Side-chain swaps in a minibinder against a tyrosine phosphatase domain protein

The target was the tyrosine specific protein phosphatases domain-containing protein from unclassified Acidobacteriota.

Target sequence: MDCHFITRSLCIGVNPQDQSDLKELQSMGITGILSLQSEEDLRDRDPDWEKSAAETEGLTYRNVPITDYDSLDLKWKLPSCVKALRELICAGHRVYLHCTAGISRSPTVGVAYLHWCENWPLNEAVDHAHRARPGCCPLEDVIRRATRPPELDHA

Starting binder sequence: NEEEEKQQLKILKFYKEIKKKMMKQVKKEEKRAKKVKDKKQREKMEKALEKIKEFLKESEKKKGPNIEDLRESVKKLMKLQDDLYEFLEELDE

The predicted pose of the binder on its target:
């Protein structure tokens, strides 16, 4: 699969296409999936397929949908996405965080997680994401403009 | 090299999809702007749309963009989109 670990607990990439992709994620030690795909991303396939397939393989599955190509929706959804990601990681999961192409939505959420939850300087988190996944384009201005949830201050 | 070219192609395809979506949205909002009665609001809307059109026109003239140039183009276009959407929300108020 087209995917890369950003940290030991966080892998970012493309949407899984079939059951063999989910088995590949398992073999990489993935135990949880956070999908950012929206109904529009899924209009040509069963919208429940990935959830059912992930649960069949014993993977925890969550979806927080973000409209593709829409930086305003990404800004509005970013707090919820980062909270969901933190909850999975804090529960001990190695998480696969994905959208459709793994270029913008999931890298932005991943960078926001590093910045807000792991206290990385924003520019360092962006540079790290670029090194770990060269084809990604996190939108750091969206992160600067989003409202950091105050809940993230409480361990 | 082949890996760098593959990564550039991914971002280029993503950028082209944003451009296509933004061109469609600009055409829709230009028609809406003609119906805005308040001159100050209409002129602000037309100015925001013109910035997007100028960016799209200039970006087509670039030769051989590297991956950093493509990232910058994506970020600039998404920021222009965001500014337009925020203005449209204010207009609907």

All structures and outcomes described here were predicted by computation, and none was measured.

1. The first variant swapped binder Met78 to Leu and Glu86 to Gln, both in helix 3. Met78 had rested against target Tyr69, Asp70, Ser71 and Leu139, while Glu86 formed salt bridges with target Lys75 and Arg145. The swaps left predicted binding about unchanged, and the starting design remained the incumbent. Leu78 still reached Ser71 and Leu139, but Gln86 had no lasting partner. Leucine probably preserved enough of the hydrophobic fit.

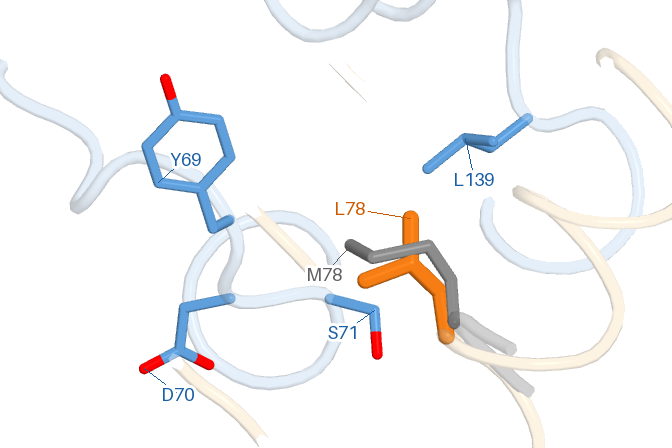
Binder Met78 to Leu, with the old side chain in gray, the new one in orange, and target Tyr69, Asp70, Ser71 and Leu139 in blue. In every panel, a dashed line is a polar contact in that particular model; the text counts only contacts that most of the models share.

2. Binder Lys21 to His, in helix 1, was paired with Lys79 to Pro, in helix 3. Lys21 had touched target Tyr69 and hydrogen-bonded to the Asp68 backbone, and Lys79 lay near the like-charged target Arg145. With these swaps, predicted affinity fell. His21 kept only the Tyr69 contact, and Pro79 grazed the target. Either the lost hydrogen bond or proline's disruption of the helix could have been responsible.

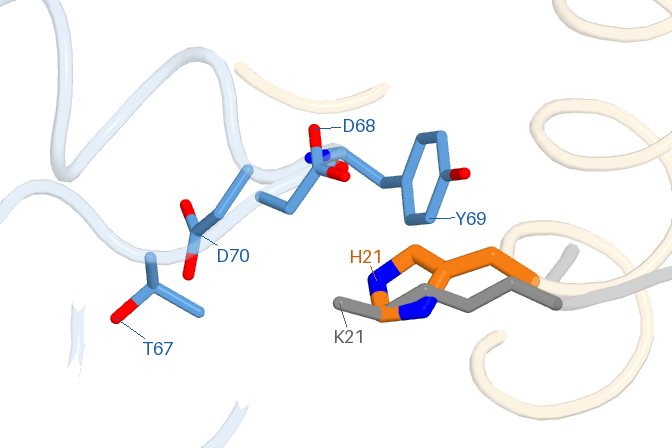
Binder Lys21 to His, beside target Asp68 and Tyr69.

3. Binder Lys10 to Gln and Phe14 to Lys altered helix 1. Lys10 had formed a salt bridge with target Asp2, and Phe14 lay against target Tyr69, Ile103 and Ser104. Once both were introduced, the modelled interaction weakened sharply. Gln10 hydrogen-bonded to Asp2, while Lys14 paired with target Asp68 but left Ser104. The new polar contacts apparently could not replace an aromatic ring and the original charge pair.

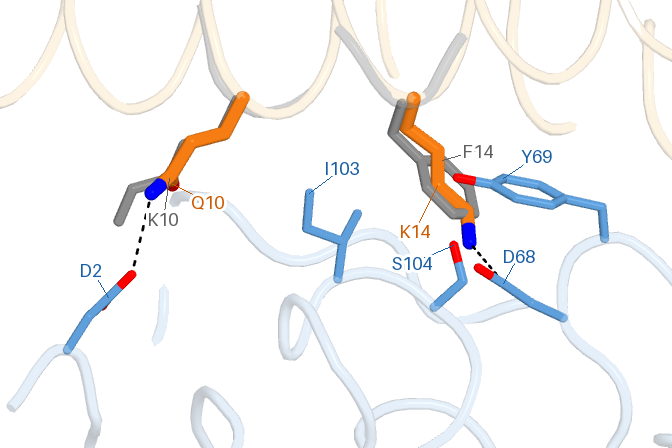
Binder Phe14 to Lys and Lys10 to Gln, with target Asp2, Asp68, Tyr69 and Ile103.

4. This variant combined binder Arg71 to Asn with Met78 to Tyr. Arg71 had touched target His130 and Cys137 and bonded to the Pro134 and Cys136 backbones, while Met78 spanned target Tyr69, Asp70, Ser71 and Leu139. Affinity was estimated to be lower than the incumbent's. Asn71 retained only Cys137, and Tyr78 lost Asp70 and a backbone hydrogen bond to Ser71. The rigid ring may have fitted less well than flexible methionine.

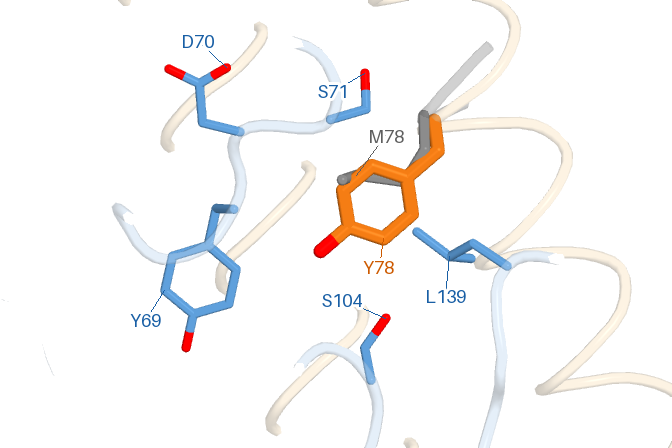
Binder Met78 to Tyr, among target Tyr69, Ser71 and Leu139.

5. Binder Arg71 to Asn came next with Lys21 to Arg. Arg71 had bonded to the target backbone near Cys137, and Lys21 to that of Asp68. The predicted affinity exceeded that of the starting design, making this variant the incumbent. Arg21 stayed on target Tyr69 and reached Glu40 for a salt bridge. Asn71 again touched only Cys137, but binder Lys75 gained a hydrogen bond to target His130. Arginine's reach at position 21 plausibly helped, although neither swap was tested alone.

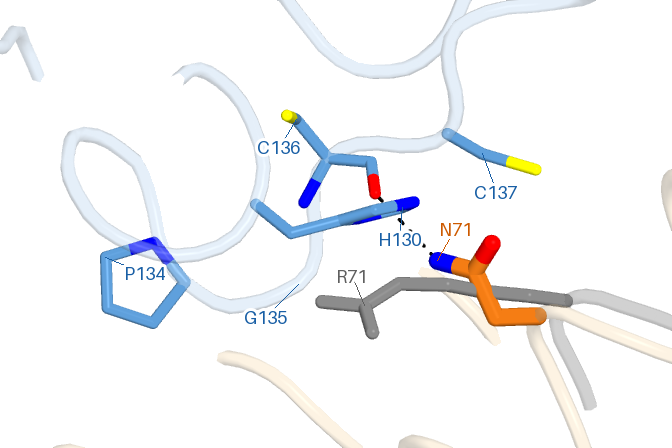
Binder Arg71 to Asn, near target His130, Pro134, Cys136 and Cys137.

6. Binder Gln81 to Glu and Glu89 to Arg changed helix 3. Gln81 had hydrogen-bonded to target Ser71 and the Tyr69 backbone, and Glu89 touched target Leu72. The pair was predicted to disfavor complex formation strongly. No reliable binding arrangement emerged, so new contacts could not be read. One possible cause was that glutamate lacks the amide with which glutamine donates hydrogen bonds.

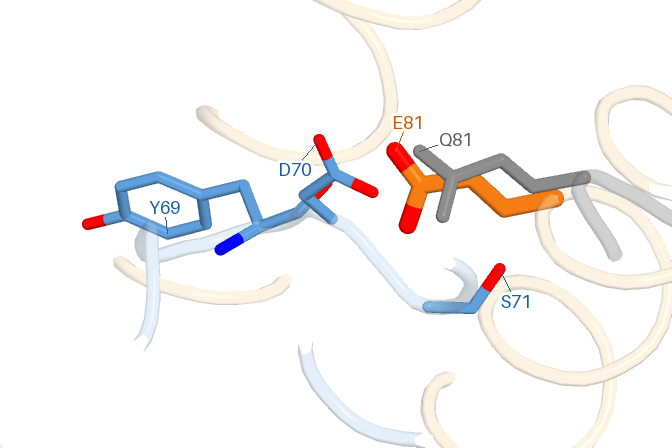
Binder Gln81 to Glu, overlaid on the earlier design's pose, with target Tyr69, Asp70 and Ser71.

7. The swaps were binder Val74 to Ile and Lys79 to Thr. Val74 had touched target Cys137, and Lys79 lay against target Asp141, close to Arg145. Together they strengthened predicted binding and were carried forward. Ile74 stayed on Cys137, Thr79 hydrogen-bonded to Asp141, and binder Ile11 settled against target Gly135. A larger hydrophobic side chain and relief of charge repulsion may both have contributed.

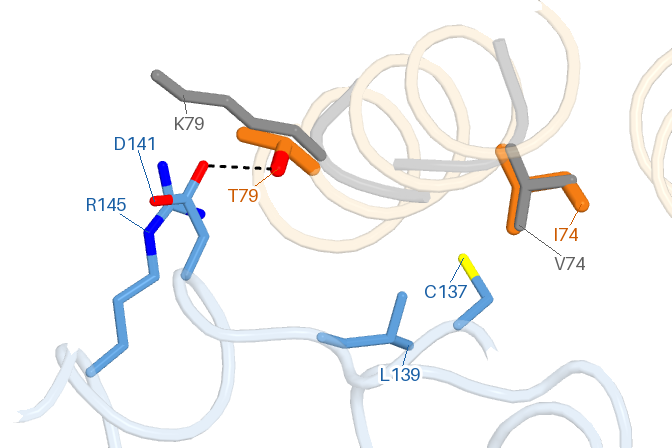
Binder Lys79 to Thr and Val74 to Ile, with target Cys137, Asp141 and Arg145.

8. Binder Lys10 to Tyr, Arg21 to Val and Tyr85 to Pro arrived together. Lys10 and Arg21 had paired with target Asp2 and Glu40, respectively, and Tyr85 leaned on target Leu72. With these swaps, computed affinity fell steeply. The binder could not be placed with confidence. Removing the charge pairs while putting proline into a helix offered several possible causes.

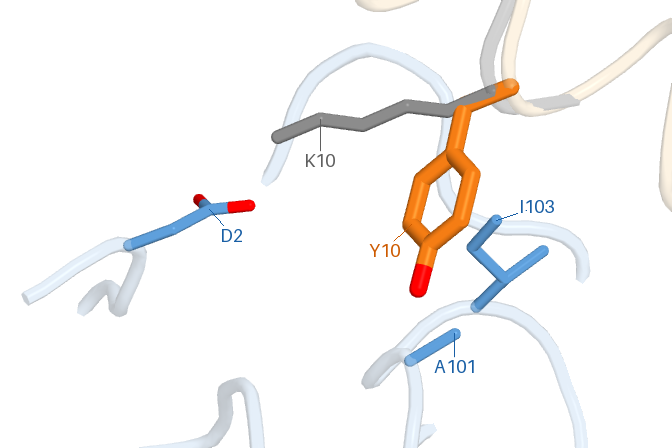
Binder Lys10 to Tyr, near target Asp2, Ala101 and Ile103.

9. This variant carried binder Phe14 to Val, Ile74 to Phe and Glu89 to Tyr. On the target, Phe14 had covered Tyr69, Ile103 and Ser104, Ile74 met Cys137, and Glu89 brushed Leu72. Once the swaps were made, the modelled interaction weakened greatly. Val14 kept only Tyr69, although Phe74 added target Ser104 and Leu139, and Tyr89 reached target Trp76. Rings added elsewhere seemingly did not compensate for the one removed at position 14.

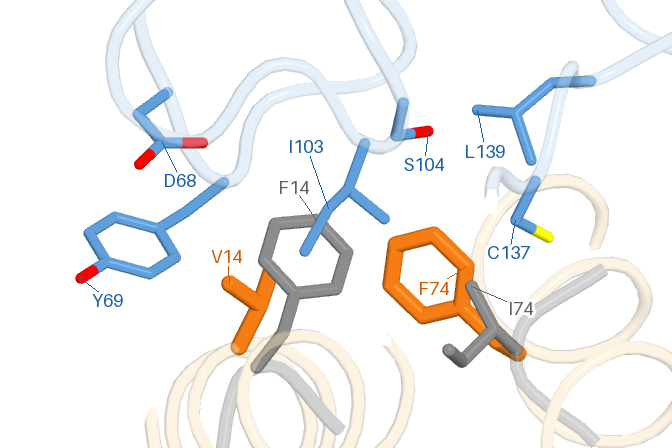
Binder Phe14 to Val and Ile74 to Phe, with target Tyr69, Ile103, Ser104 and Cys137.

10. Binder Gln81 to Trp accompanied Asp83 to Gln. Gln81 had bonded to target Tyr69 and Ser71, and Asp83 formed a salt bridge with target Arg145. Affinity was estimated to be far below the incumbent's. Trp81 merely skimmed target Leu72, and Gln83 made no persistent contact. Losing these polar anchors probably outweighed a new salt bridge from binder Glu86 to Arg145.

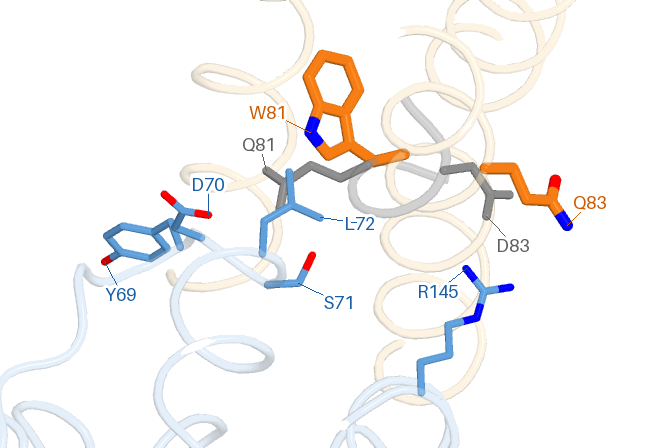
Binder Gln81 to Trp and Asp83 to Gln, with target Tyr69, Ser71, Leu72 and Arg145.

11. Binder Arg21 to Phe, Tyr85 to Lys and Glu86 to Trp were combined. On the target, Arg21 had engaged Glu40 and Tyr69, Tyr85 touched Leu72, and Glu86 paired with Lys75. The predicted affinity trailed the incumbent's by a wide margin. Phe21 kept only Tyr69, Trp86 found no stable partner, and Lys85 added a salt bridge to target Asp70. That gain apparently did not repay the charge pairs given up.

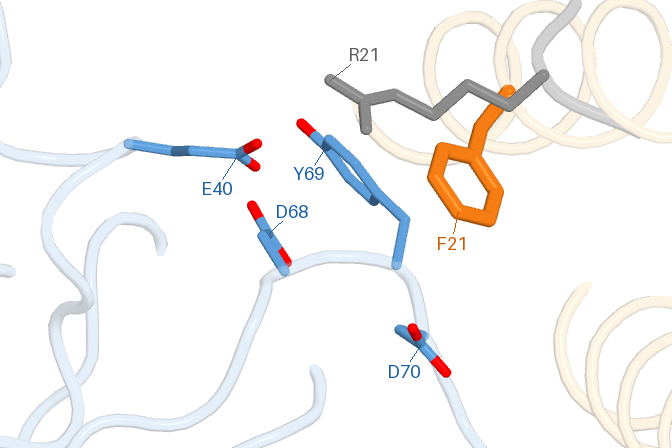
Binder Arg21 to Phe, beside target Glu40 and Tyr69.

12. The swaps were binder Glu17 to Gln and Lys75 to Met. Glu17 had lain against target Tyr69, while binder Lys75 touched target Cys137, hydrogen-bonded to His130 and paired with Glu140. Complex formation was predicted to be strongly disfavored. Gln17 stayed on Tyr69, and Met75 lay along target Leu139, Glu140 and Asp141 without polar bonds. A nonpolar side chain may have suited this acidic patch poorly, though the lost charge at position 17 could also have mattered.

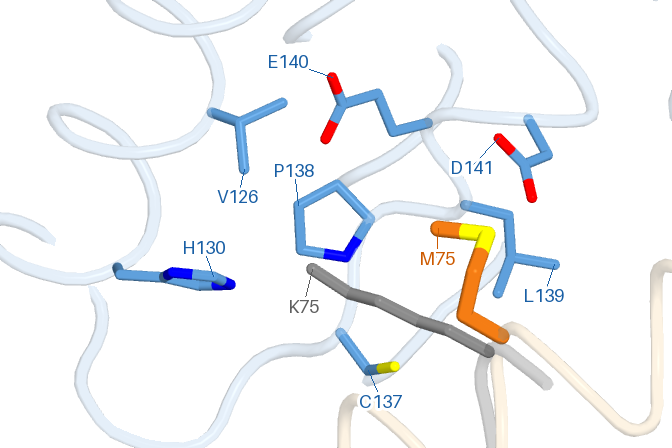
Binder Lys75 to Met, with target His130, Leu139, Glu140 and Asp141.

13. Binder Lys75 to Asn was paired with Asp82 to Ser. The lysine had engaged target His130, Cys137 and Glu140, and the aspartate bonded to target Ser71, Lys75 and Arg145. The swaps left predicted binding about the same and were not kept. Asn75 hydrogen-bonded to the target backbone at Pro138 and Glu140, and Ser82 retained the backbone bond to Ser71. New hydrogen bonds, including those from binder Asn71 to target His130 and Cys136, perhaps offset the lost salt bridges.

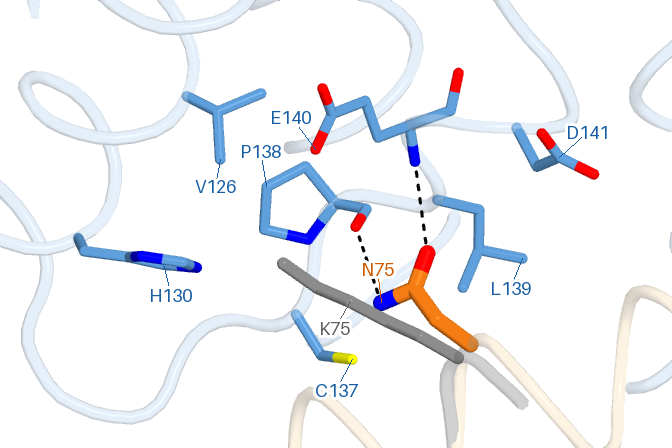
Binder Lys75 to Asn, with target His130, Pro138 and Glu140.

14. Binder Glu17 to Gln returned alongside Gln81 to Arg. Glu17 had touched target Tyr69, and Gln81 bonded to the target backbone at Tyr69 and Ser71. With these swaps, expected affinity dropped sharply. Gln17 kept its contact, and Arg81 still bonded to both residues but lost the Ser71 backbone. Binder Met78 also slipped off Tyr69. Arginine may have been too long here, but Glu17 to Gln, shared with variant 12, was also a suspect.

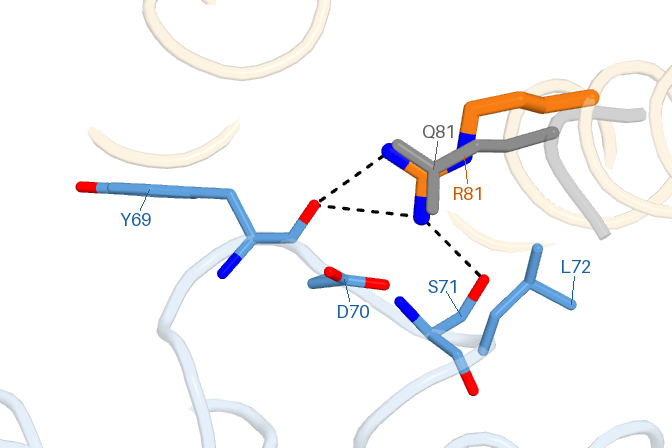
Binder Gln81 to Arg, beside target Tyr69, Asp70 and Ser71.

15. This variant carried binder Ile18 to Leu, Asp82 to Ser and Glu89 to Tyr. On the target, Ile18 had touched Tyr69, Asp82 engaged Ser71, Lys75 and Arg145, and Glu89 scarcely reached Leu72. Once these were introduced, the modelled interaction strengthened, giving a new incumbent. Leu18 stayed on Tyr69, Ser82 added a hydrogen bond to Ser71, Tyr89 lay against target Trp76, and binder Glu86 gained a salt bridge to Arg145. Aromatic packing and rearranged polar bonds plausibly helped, with no single swap isolated.

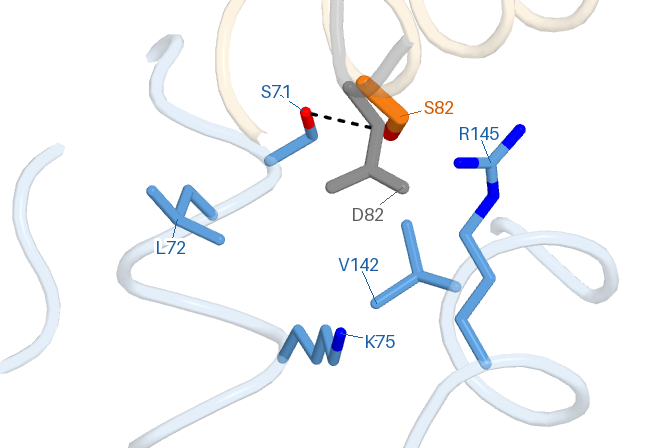
Binder Asp82 to Ser, among target Ser71, Lys75 and Arg145.

16. Binder Met78 to Asp accompanied Glu86 to Trp. Met78 had nestled against target Tyr69, Ser71 and Leu139, and Glu86 paired with target Lys75 and Arg145. The pair was computed to disfavor complex formation heavily. Asp78 hydrogen-bonded to Ser71 but left Tyr69, and Trp86 only grazed the target. Placing a charge against Leu139 and removing the salt bridges were both likely costs.

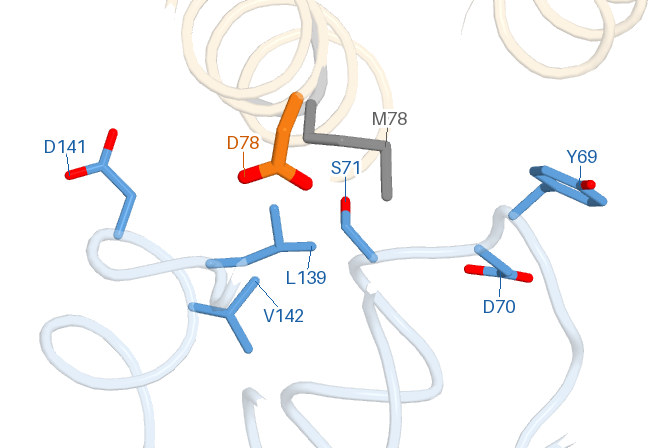
Binder Met78 to Asp, with target Tyr69, Ser71 and Leu139.

17. Binder Lys61 to Asn, in helix 2, came with Leu70 to Val and Met78 to Tyr. Only Met78 had steadily touched the target, at Tyr69, Ser71 and Leu139. Affinity was estimated to be lower than the incumbent's. Tyr78 kept those partners and the other swaps added none, while binder Ser82 lost its backbone bond to Ser71. As in variant 4, the ring may have crowded that site, but the contacts did not settle the cause.

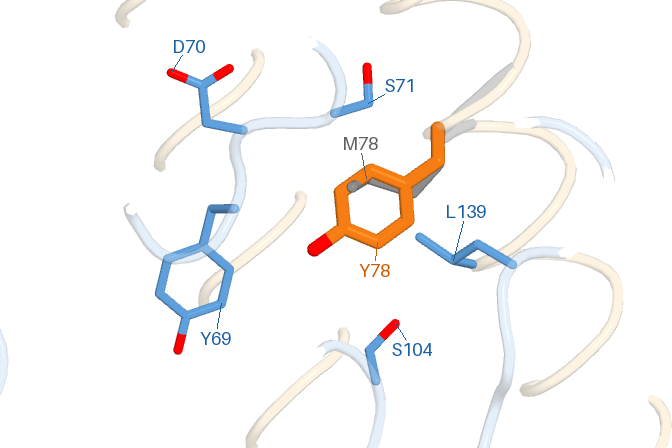
Binder Met78 to Tyr, with target Tyr69, Ser71, Ser104 and Leu139.

The best design was variant 15, predicted to bind far better than the start, with a confidently modelled interface. It carried Ile18 to Leu, Lys21 to Arg, Arg71 to Asn, Val74 to Ile, Lys79 to Thr, Asp82 to Ser and Glu89 to Tyr.

Final binder sequence: NEEEEKQQLKILKFYKELKKRMMKQVKKEEKRAKKVKDKKQREKMEKALEKIKEFLKESEKKKGPNIEDLNESIKKLMTLQSDLYEFLYELDE

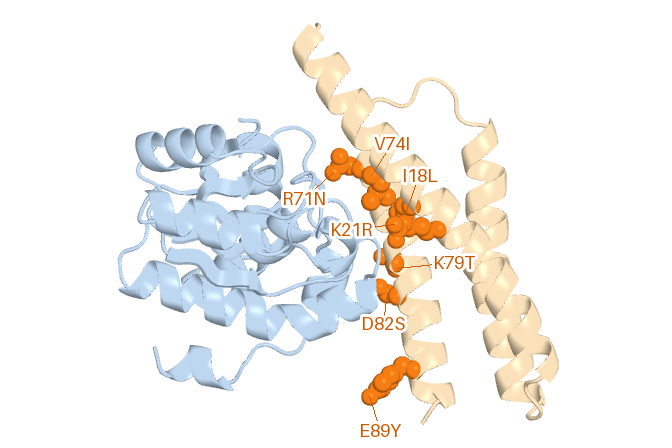
The whole final complex, with the target in pale blue, the binder in pale orange, and side chains that differ from the start as orange spheres.

Because swaps always came in groups, preferences at single positions remained inferences. On binder helix 1, the predictions favored surrounding target Tyr69 with aromatic Phe14, aliphatic Leu18 and Glu17, flanked by positive Lys10 and Arg21 for target Asp2 and Glu40.

On binder helix 3, they favored aliphatic Ile74 against target Cys137 and methionine or leucine at 78 against target Leu139. Hydrogen-bonding side chains suited binder positions 75 and 79, facing target Glu140 and Asp141, while Gln81 and a small polar Ser82 held target Ser71. Acidic Asp83 and Glu86 matched the target's basic patch of Arg145 and Lys75, and aromatic Tyr85 and Tyr89 covered target Leu72 and Trp76.

The predictions went against binders that put proline in helix 3, removed the ring at 14, replaced Glu17 or Gln81, placed aspartate or tyrosine at 78, or traded the charged residues at 21, 75 or 86 for hydrophobic ones.